Client: A histidine on a target loop lies between two helices of my 87-residue minibinder, touching both. The target is a MarR family DNA-binding transcriptional regulator from Pseudomonadota.

Target sequence: MVMSMRRGDEYGMPQATEAGAELTGLILALFRTSNRTLAWGDRLVAPLGLTSARWQVLGAIALAEHPQPVAWLARDLGANRQNVQRIVNDLLAEGLVTLEPNPHHRRARLVVLTDKGRAAYETALARYTPRVNALAEALSLPQIETARQVLATLRELIEAEDDTGEGTGDGTGNSTGDGGNREGGG

Starting binder: SEKEARAAIKRFFKVLSGRYAKQQAAGAKARAAGNVNEEAEEIFEDLDKNFALYRKAMAEGKSPDDVNYDLGFIQLALDELKEIYGQ

Predicted structure:
Amino acid sequence: MVMSMRRGDEYGMPQATEAGAELTGLILALFRTSNRTLAWGDRLVAPLGLTSARWQVLGAIALAEHPQPVAWLARDLGANRQNVQRIVNDLLAEGLVTLEPNPHHRRARLVVLTDKGRAAYETALARYTPRVNALAEALSLPQIETARQVLATLRELIEAEDDTGEGTGDGTGNSTGDGGNREGGG
Amino acid sequence: SEKEARAAIKRFFKVLSGRYAKQQAAGAKARAAGNVNEEAEEIFEDLDKNFALYRKAMAEGKSPDDVNYDLGFIQLALDELKEIYGQ
């Protein structure tokens, strides 16, 4: 059921401030926007045999200064390790990446783009860029900059709260990839 | 700054060295009890090589990013030993 947008009234809490209610509305909008952006990315890259998730992993590999094992790719993407492993296995089967020996760790293979993988990533980027430019024309640069600043500040505040020991401990990084942390080429 | 980054790297390496000593003690205890773990022994060998690679990178003046890459694998191996020995 699609949740109706309401200013924090739905909490029924006497302590809710107007700012708290508006922030709650923003967080809910963020979740919906993230879902829509991922679906949009999926359609954009489907002709290439890619998804938003596969494109994000290719991008993480392509932009890294050093080859990385799956565990580090997953950490950097804020994604579940097992999900990233499945994506890497798919990319391997399609010849988009290879697994190379790791001189630092005999078991943690390094994920490296093939020429085919790099071409797929660059083609996806070429399809994306005119589309995001067109979307940006309907917005103003100050709106975009303010939104980015708000999201960055919110992330920092949440991370600080987790660091006080009120968050989950280590090893609970069962990321579903449903948050706005996906940095895929979309 | 690069100077600050190098200082942070040395502090991080000191922490990792302490963790390694702790895992070496756990491994020695396990061996004395007849509980040799083959996977852990391979990880110890890899760690010795990785510490040597770190020292070489520092001596050669490698960038802070390159040195942090090497330290990341030391940390990964120590995390694996922590899983094995619970230390």

Consultant: That is the target's His104, followed by His105, Arg106 and Arg107, and it faces binder helices 2 and 3. All structures and binding effects here are computed, not measured.

Client: On helix 2, binder Glu42 lies against target Arg106 and pairs with Arg107. On helix 3, Asp65 sits near target Glu65. If we swap glutamate 42 to tyrosine and aspartate 65 to threonine, does the predicted hold change?

Consultant: Yes, it loses much of its hold, and no reliable pose emerges. Losing the salt bridge may outweigh any relief from repulsion, but the two mutations can't be separated.

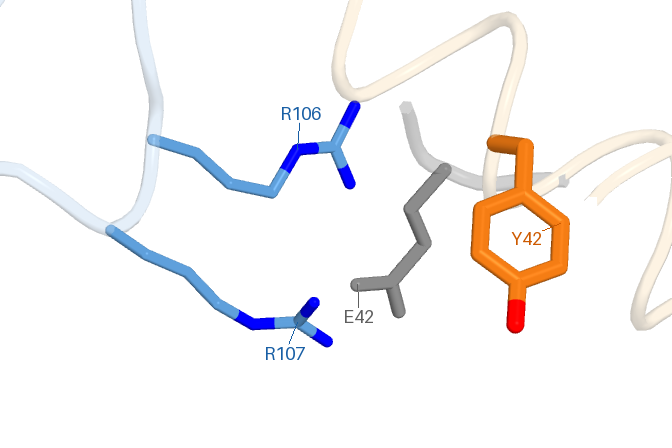
Glutamate 42 to tyrosine near target Arg106 and Arg107, with the old side chain gray, the new one orange and target residues blue. These views use one predicted model apiece and draw its polar contacts as dashes; the discussion ignores those that don't recur across predictions.

Client: On helix 3, Tyr69 contacts target His66, Pro67 and Trp72 and hydrogen-bonds to Pro67's backbone, while binder Asp70 bonds to target His104. I'm curious whether tyrosine 69 to threonine with aspartate 70 to leucine is predicted to bind more firmly.

Consultant: No, less firmly, with an uncertain placement. Threonine probably can't span the ring's surface, and leucine's side chain can't hydrogen-bond.

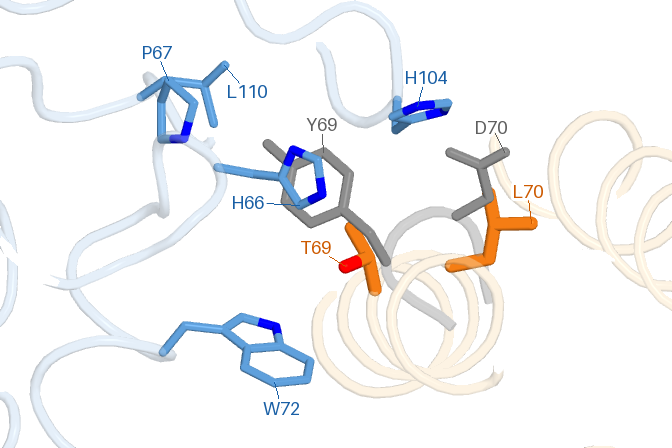
Tyrosine 69 to threonine and aspartate 70 to leucine, near target His66, Pro67, Trp72 and His104.

Client: Assume tyrosine 69 to threonine comes instead with leucine 76 to asparagine, where helix 3 meets target His105. Is binding predicted to drop?

Consultant: Yes, steeply. No dependable complex forms, perhaps because helix 3 gives up nonpolar contact in two places.

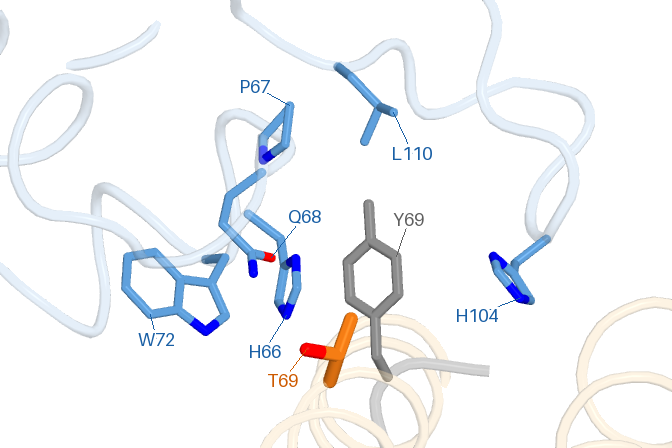
Tyrosine 69 to threonine beside target His66, Pro67 and Trp72.

Client: Asp46 on helix 2 engages both the charge and the backbone of target Arg106. Phe73 on helix 3 nestles among target Pro69, Trp72, Asn102 and His104. Does aspartate 46 to tyrosine with phenylalanine 73 to tryptophan alter the modelled hold?

Consultant: Yes, it is far weaker, without a trustworthy pose. Tyrosine removes the charge, and both larger side chains may crowd the loop.

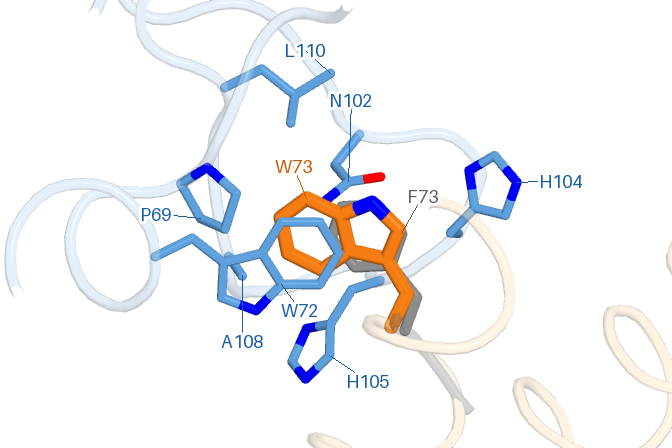
Phenylalanine 73 to tryptophan, overlaid on the earlier pose among target Pro69, Trp72, Asn102 and His104.

Client: Ala33 on helix 1 has no lasting target contact. Would alanine 33 to glutamine, with phenylalanine 73 to serine removing that nestled ring, leave the target more firmly bound in the prediction?

Consultant: No, about as firmly. Ser73 touches only target His104, and the binder shifts. Its Tyr69 trades target Pro67 for Gln68 and His104, its Asp65 meets target Glu65, and its Glu39 loses target Arg107. The new contacts may offset the missing ring. The start remains the best design so far.

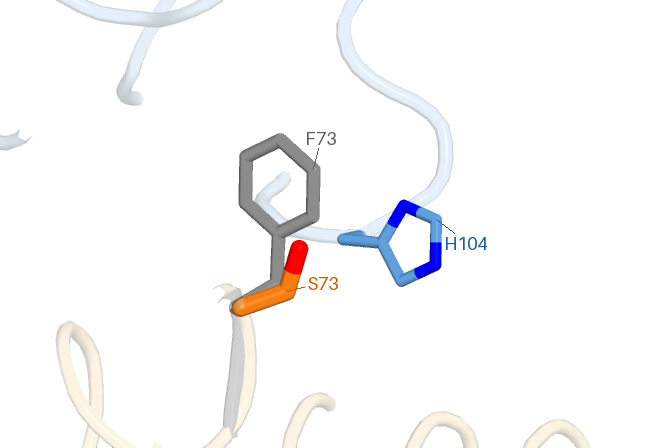
Phenylalanine 73 to serine beside target His104, with the old binder overlaid on the new pose.

Client: On helix 2, Glu39 pairs with target Arg107, as Asp46 does with target Arg106. Assume glutamate 39 to tyrosine and aspartate 46 to glutamate. Is binding expected to fall?

Consultant: Yes, sharply, and the placement is unreliable. One acid is gone, and the other may now be too long for its backbone hydrogen bond.

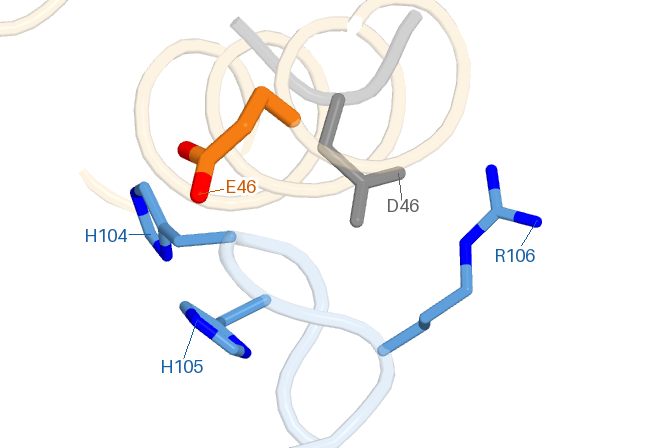
Aspartate 46 to glutamate, overlaid on the earlier pose near target His104, His105 and Arg106.

Client: A helical turn beyond Asp46, binder Asn50 touches target His104 and bonds to its backbone. With aspartate 46 to glutamine and asparagine 50 to threonine, is the predicted hold any different?

Consultant: Yes, much poorer, with no settled pose. Glutamine lacks the charge, and threonine may be too short to reach the loop's backbone.

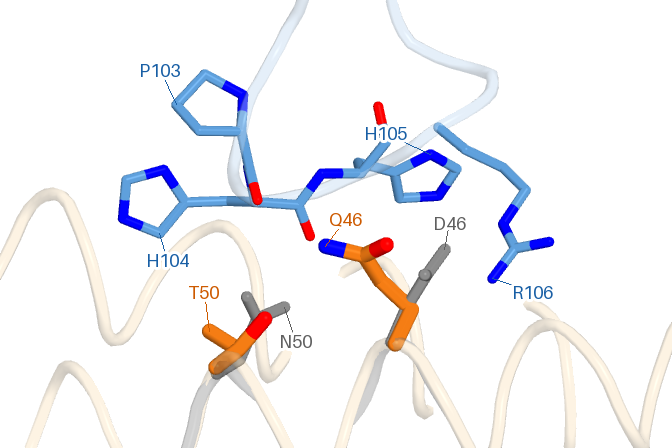
Aspartate 46 to glutamine and asparagine 50 to threonine, overlaid on the earlier pose near target His104 and Arg106.

Client: Binder Glu45 and Asp46 both form salt bridges with target Arg106. I wonder whether glutamate 45 to aspartate with aspartate 46 to tryptophan gives firmer computed binding.

Consultant: No, far weaker, and the contacts are uncertain. Shortening one acid and replacing the other with a bulky ring probably leaves that arginine poorly paired.

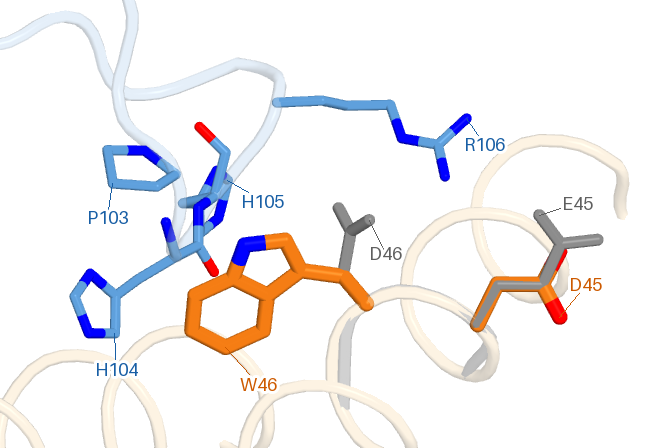
Glutamate 45 to aspartate and aspartate 46 to tryptophan, overlaid on the earlier pose near target His105 and Arg106.

Client: Binder Asp66 hydrogen-bonds to target His66, and binder Tyr69 to the backbone of target Pro67. Suppose we introduce aspartate 66 to asparagine and tyrosine 69 to phenylalanine. Does predicted binding drop?

Consultant: Yes, greatly, leaving no credible pose. The shapes barely change, which suggests that the charge, the hydroxyl or both matter here.

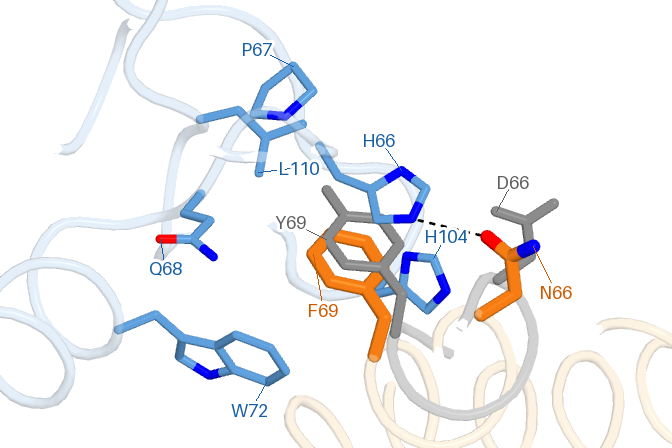
Aspartate 66 to asparagine and tyrosine 69 to phenylalanine, near target His66, Pro67 and Trp72.

Client: Leu53 on helix 2 touches target His104, and binder Asp65 faces the like charge of target Glu65. If we swap leucine 53 to tryptophan and aspartate 65 to serine, does the modelled hold change?

Consultant: Yes, it holds on better, and this variant becomes the best design so far. In a shifted pose, Trp53 covers target Pro103 as well as His104, and Ser65 hydrogen-bonds to target Glu65 and His66. Broader packing, less repulsion or both could explain it.

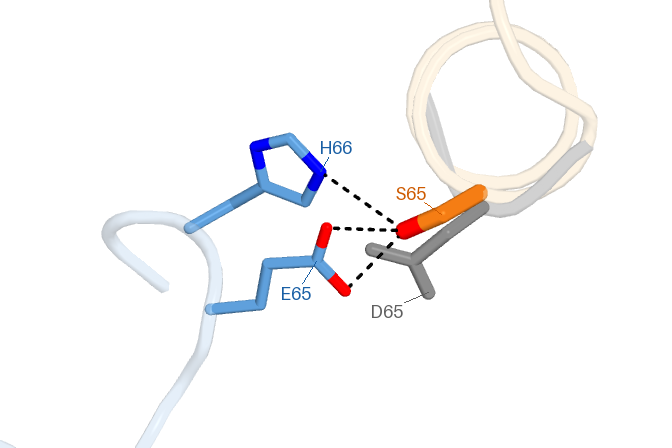
Aspartate 65 to serine beside target Glu65 and His66.

Client: In that design, Phe73 also reaches target Leu110, and Asn50 still bonds to the backbone of target His104. Would adding asparagine 50 to valine and phenylalanine 73 to histidine make predicted binding firmer?

Consultant: No, much less firm, with no clear placement. Valine can't supply that hydrogen bond, and a more polar ring may fit its surroundings poorly.

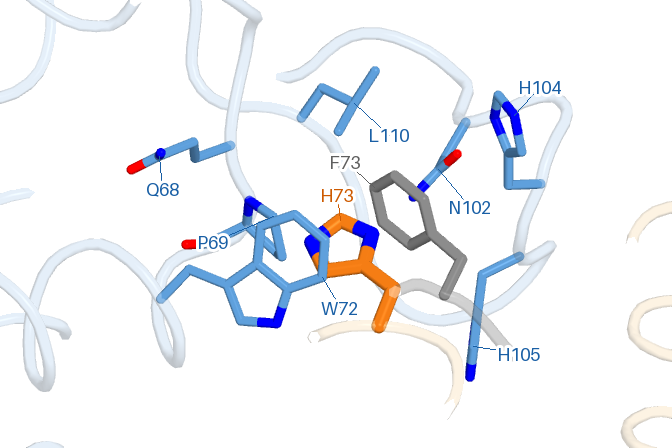
Phenylalanine 73 to histidine, overlaid on the earlier pose among target Pro69, Trp72, His104 and Leu110.

Client: Neither Phe12 on helix 1 nor Ile43 on helix 2 touches the target consistently. Assume phenylalanine 12 to arginine and isoleucine 43 to aspartate. Is binding predicted to drop?

Consultant: No, it's predicted to rise greatly, and both mutations carry forward. Asp43 forms a salt bridge with target Arg107. As the pose adjusts, that arginine also gains a salt bridge from binder Glu80 and a backbone hydrogen bond with binder Glu39, while binder Asp70 settles against target His104. Surrounding the arginine with acids is the likely reason. Arg12 makes no persistent contact, though its contribution can't be excluded.

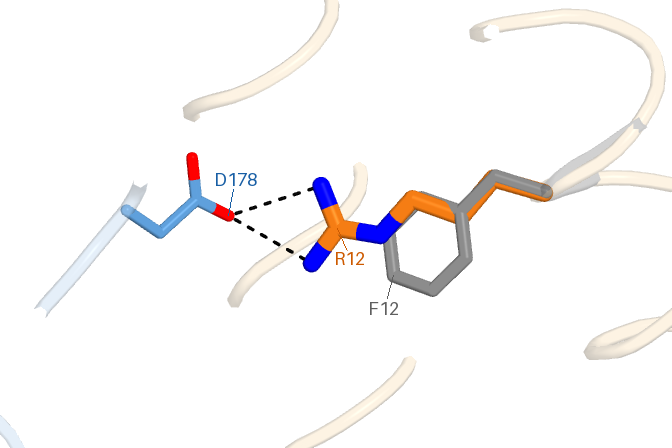
Phenylalanine 12 to arginine with target Asp178, the old binder overlaid on the new pose.

Client: Binder Asp70 and Phe73 both lie against target His104. With aspartate 70 to tyrosine and phenylalanine 73 to glutamine, does the computed hold differ from the best design so far?

Consultant: Yes, it loosens severely. Both new residues touch that histidine, and Gln73 bonds to target Gln68, but the aspartate's hydrogen bond is gone. Binder Tyr69 leaves target Pro67 and Trp72, and binder Leu76 moves from target His105 to Pro69 and Ala71. Helix 3 seems to slip into a poorer fit.

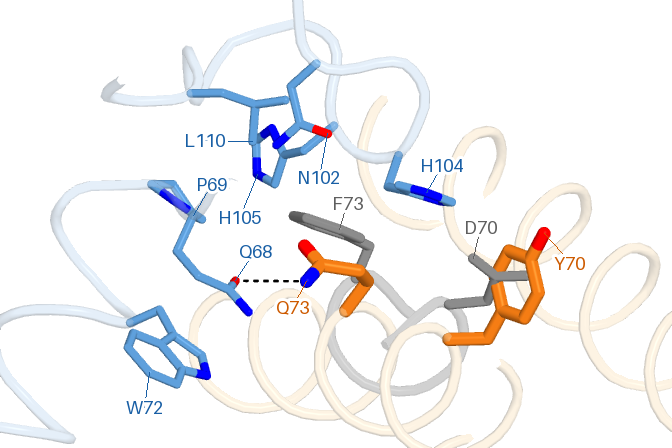
Aspartate 70 to tyrosine and phenylalanine 73 to glutamine, near target Gln68, Trp72 and His104.

Client: Lys82 on helix 3 has no regular target partner, while Phe73 fills its niche by target Trp72. I'm curious whether phenylalanine 73 to isoleucine with lysine 82 to arginine is expected to bind more firmly.

Consultant: No, far less firmly, and no convincing pose remains. Since the serine variant is tolerated in the starting design, isoleucine's branched shape may matter more than the lost ring, though Arg82 could contribute.

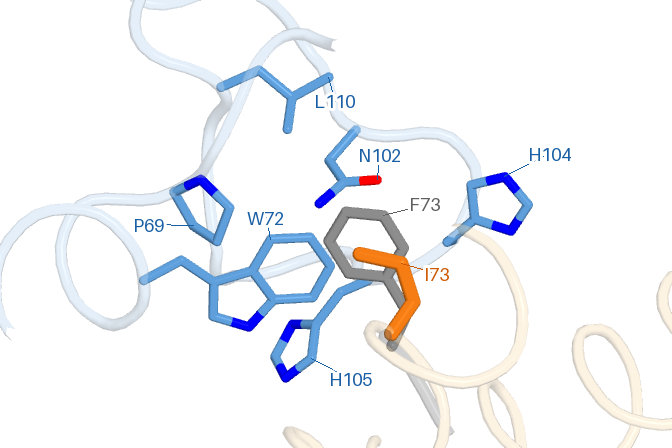
Phenylalanine 73 to isoleucine, overlaid on the earlier pose among target Pro69, Trp72, His104 and Leu110.

Client: Binder Glu42 contacts target Arg106 and Arg107, and binder Tyr69 spans target His66, Pro67 and Trp72. Assume glutamate 42 to tyrosine and tyrosine 69 to asparagine. Does predicted binding fall?

Consultant: Yes, a long way. Tyr42 still touches target Arg106 but has no salt bridge to Arg107. Asn69 keeps target His66 and bonds to Gln68, but loses Pro67 and Trp72. The shift also costs binder Glu39 its backbone hydrogen bond and binder Asp70 its packing. These losses probably add up.

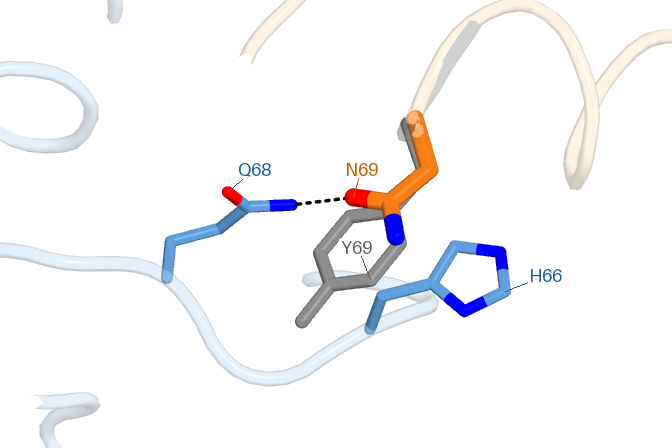
Tyrosine 69 to asparagine near target His66 and Gln68, with the old binder overlaid on the new pose.

Client: On helix 3, Asn68 makes no sustained contact and Leu76 rests on target His105. If we swap asparagine 68 to histidine and leucine 76 to methionine, does the predicted hold change?

Consultant: Yes, it improves, making this variant the best design so far. With a shift in pose, Met76 keeps target His105 and adds Ala108, plausibly because its flexible chain reaches farther. His68 has no stable partner, but its effect isn't isolated.

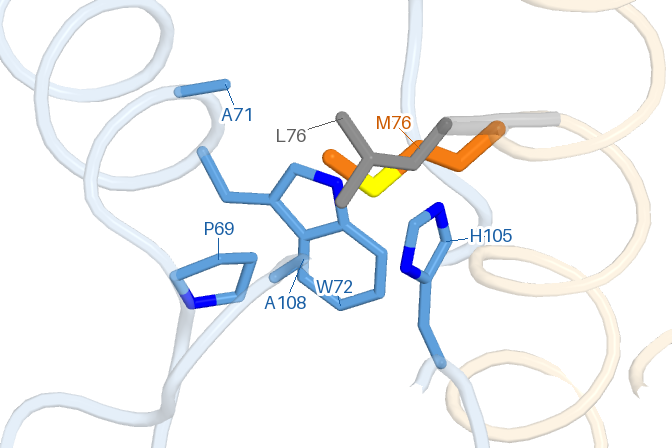
Leucine 76 to methionine near target His105 and Ala108.

Client: Binder Asp43 pairs with target Arg107, while His68 remains free of the target. Would aspartate 43 to tryptophan with histidine 68 to serine give firmer modelled binding?

Consultant: No, far weaker. Trp43 lies against target His105 and Arg107 without the salt bridge, and Ser68 finds no lasting partner. Binder Asp46 and Phe73 pick up contacts with target His105, but binder Glu39, Asp46 and Asp70 lose others along the loop. Bulk apparently can't replace the charge.

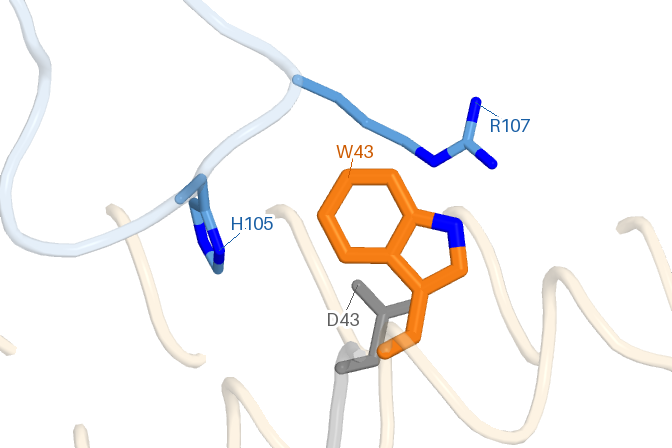
Aspartate 43 to tryptophan beside target His105 and Arg107.

Client: Which design comes out best overall?

Consultant: The one combining phenylalanine 12 to arginine, isoleucine 43 to aspartate, leucine 53 to tryptophan, aspartate 65 to serine, asparagine 68 to histidine and leucine 76 to methionine. It is predicted to bind far better than the start, with a confidently modelled interface.

Its sequence: SEKEARAAIKRRFKVLSGRYAKQQAAGAKARAAGNVNEEAEEDFEDLDKNFAWYRKAMAEGKSPSDVHYDLGFIQMALDELKEIYGQ

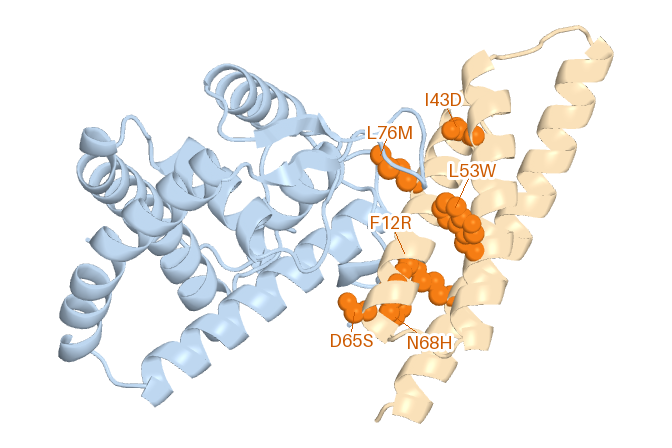
The whole final complex, with the target pale blue, the binder pale orange and side chains that differ from the start as orange spheres.

Client: So what does this target want from a binder?

Consultant: The predictions favor an acidic helix 2, with Glu39, Glu42, Asp43, Glu45 and Asp46 around target Arg106 and Arg107. Farther along, they favor Asn50 bonding to the loop's backbone and a broad ring at binder position 53 over target Pro103 and His104.

On helix 3, they favor a small, neutral, polar residue at 65 facing target Glu65, and Asp66, Asp70 and Glu80 bonding to target His66, His104 and His105 respectively. Binder Tyr69 supplies both a ring and a hydrogen bond, and Met76 a flexible nonpolar chain. Binder Phe73 fills the niche by target Trp72; among variants replacing it, only the one with serine stays level.

The predictions argue against trading the helix 2 acids for aromatics, or altering binder Asp46, Asn50 or Tyr69, even conservatively. Because the mutations come in pairs, each single-position preference remains an inference.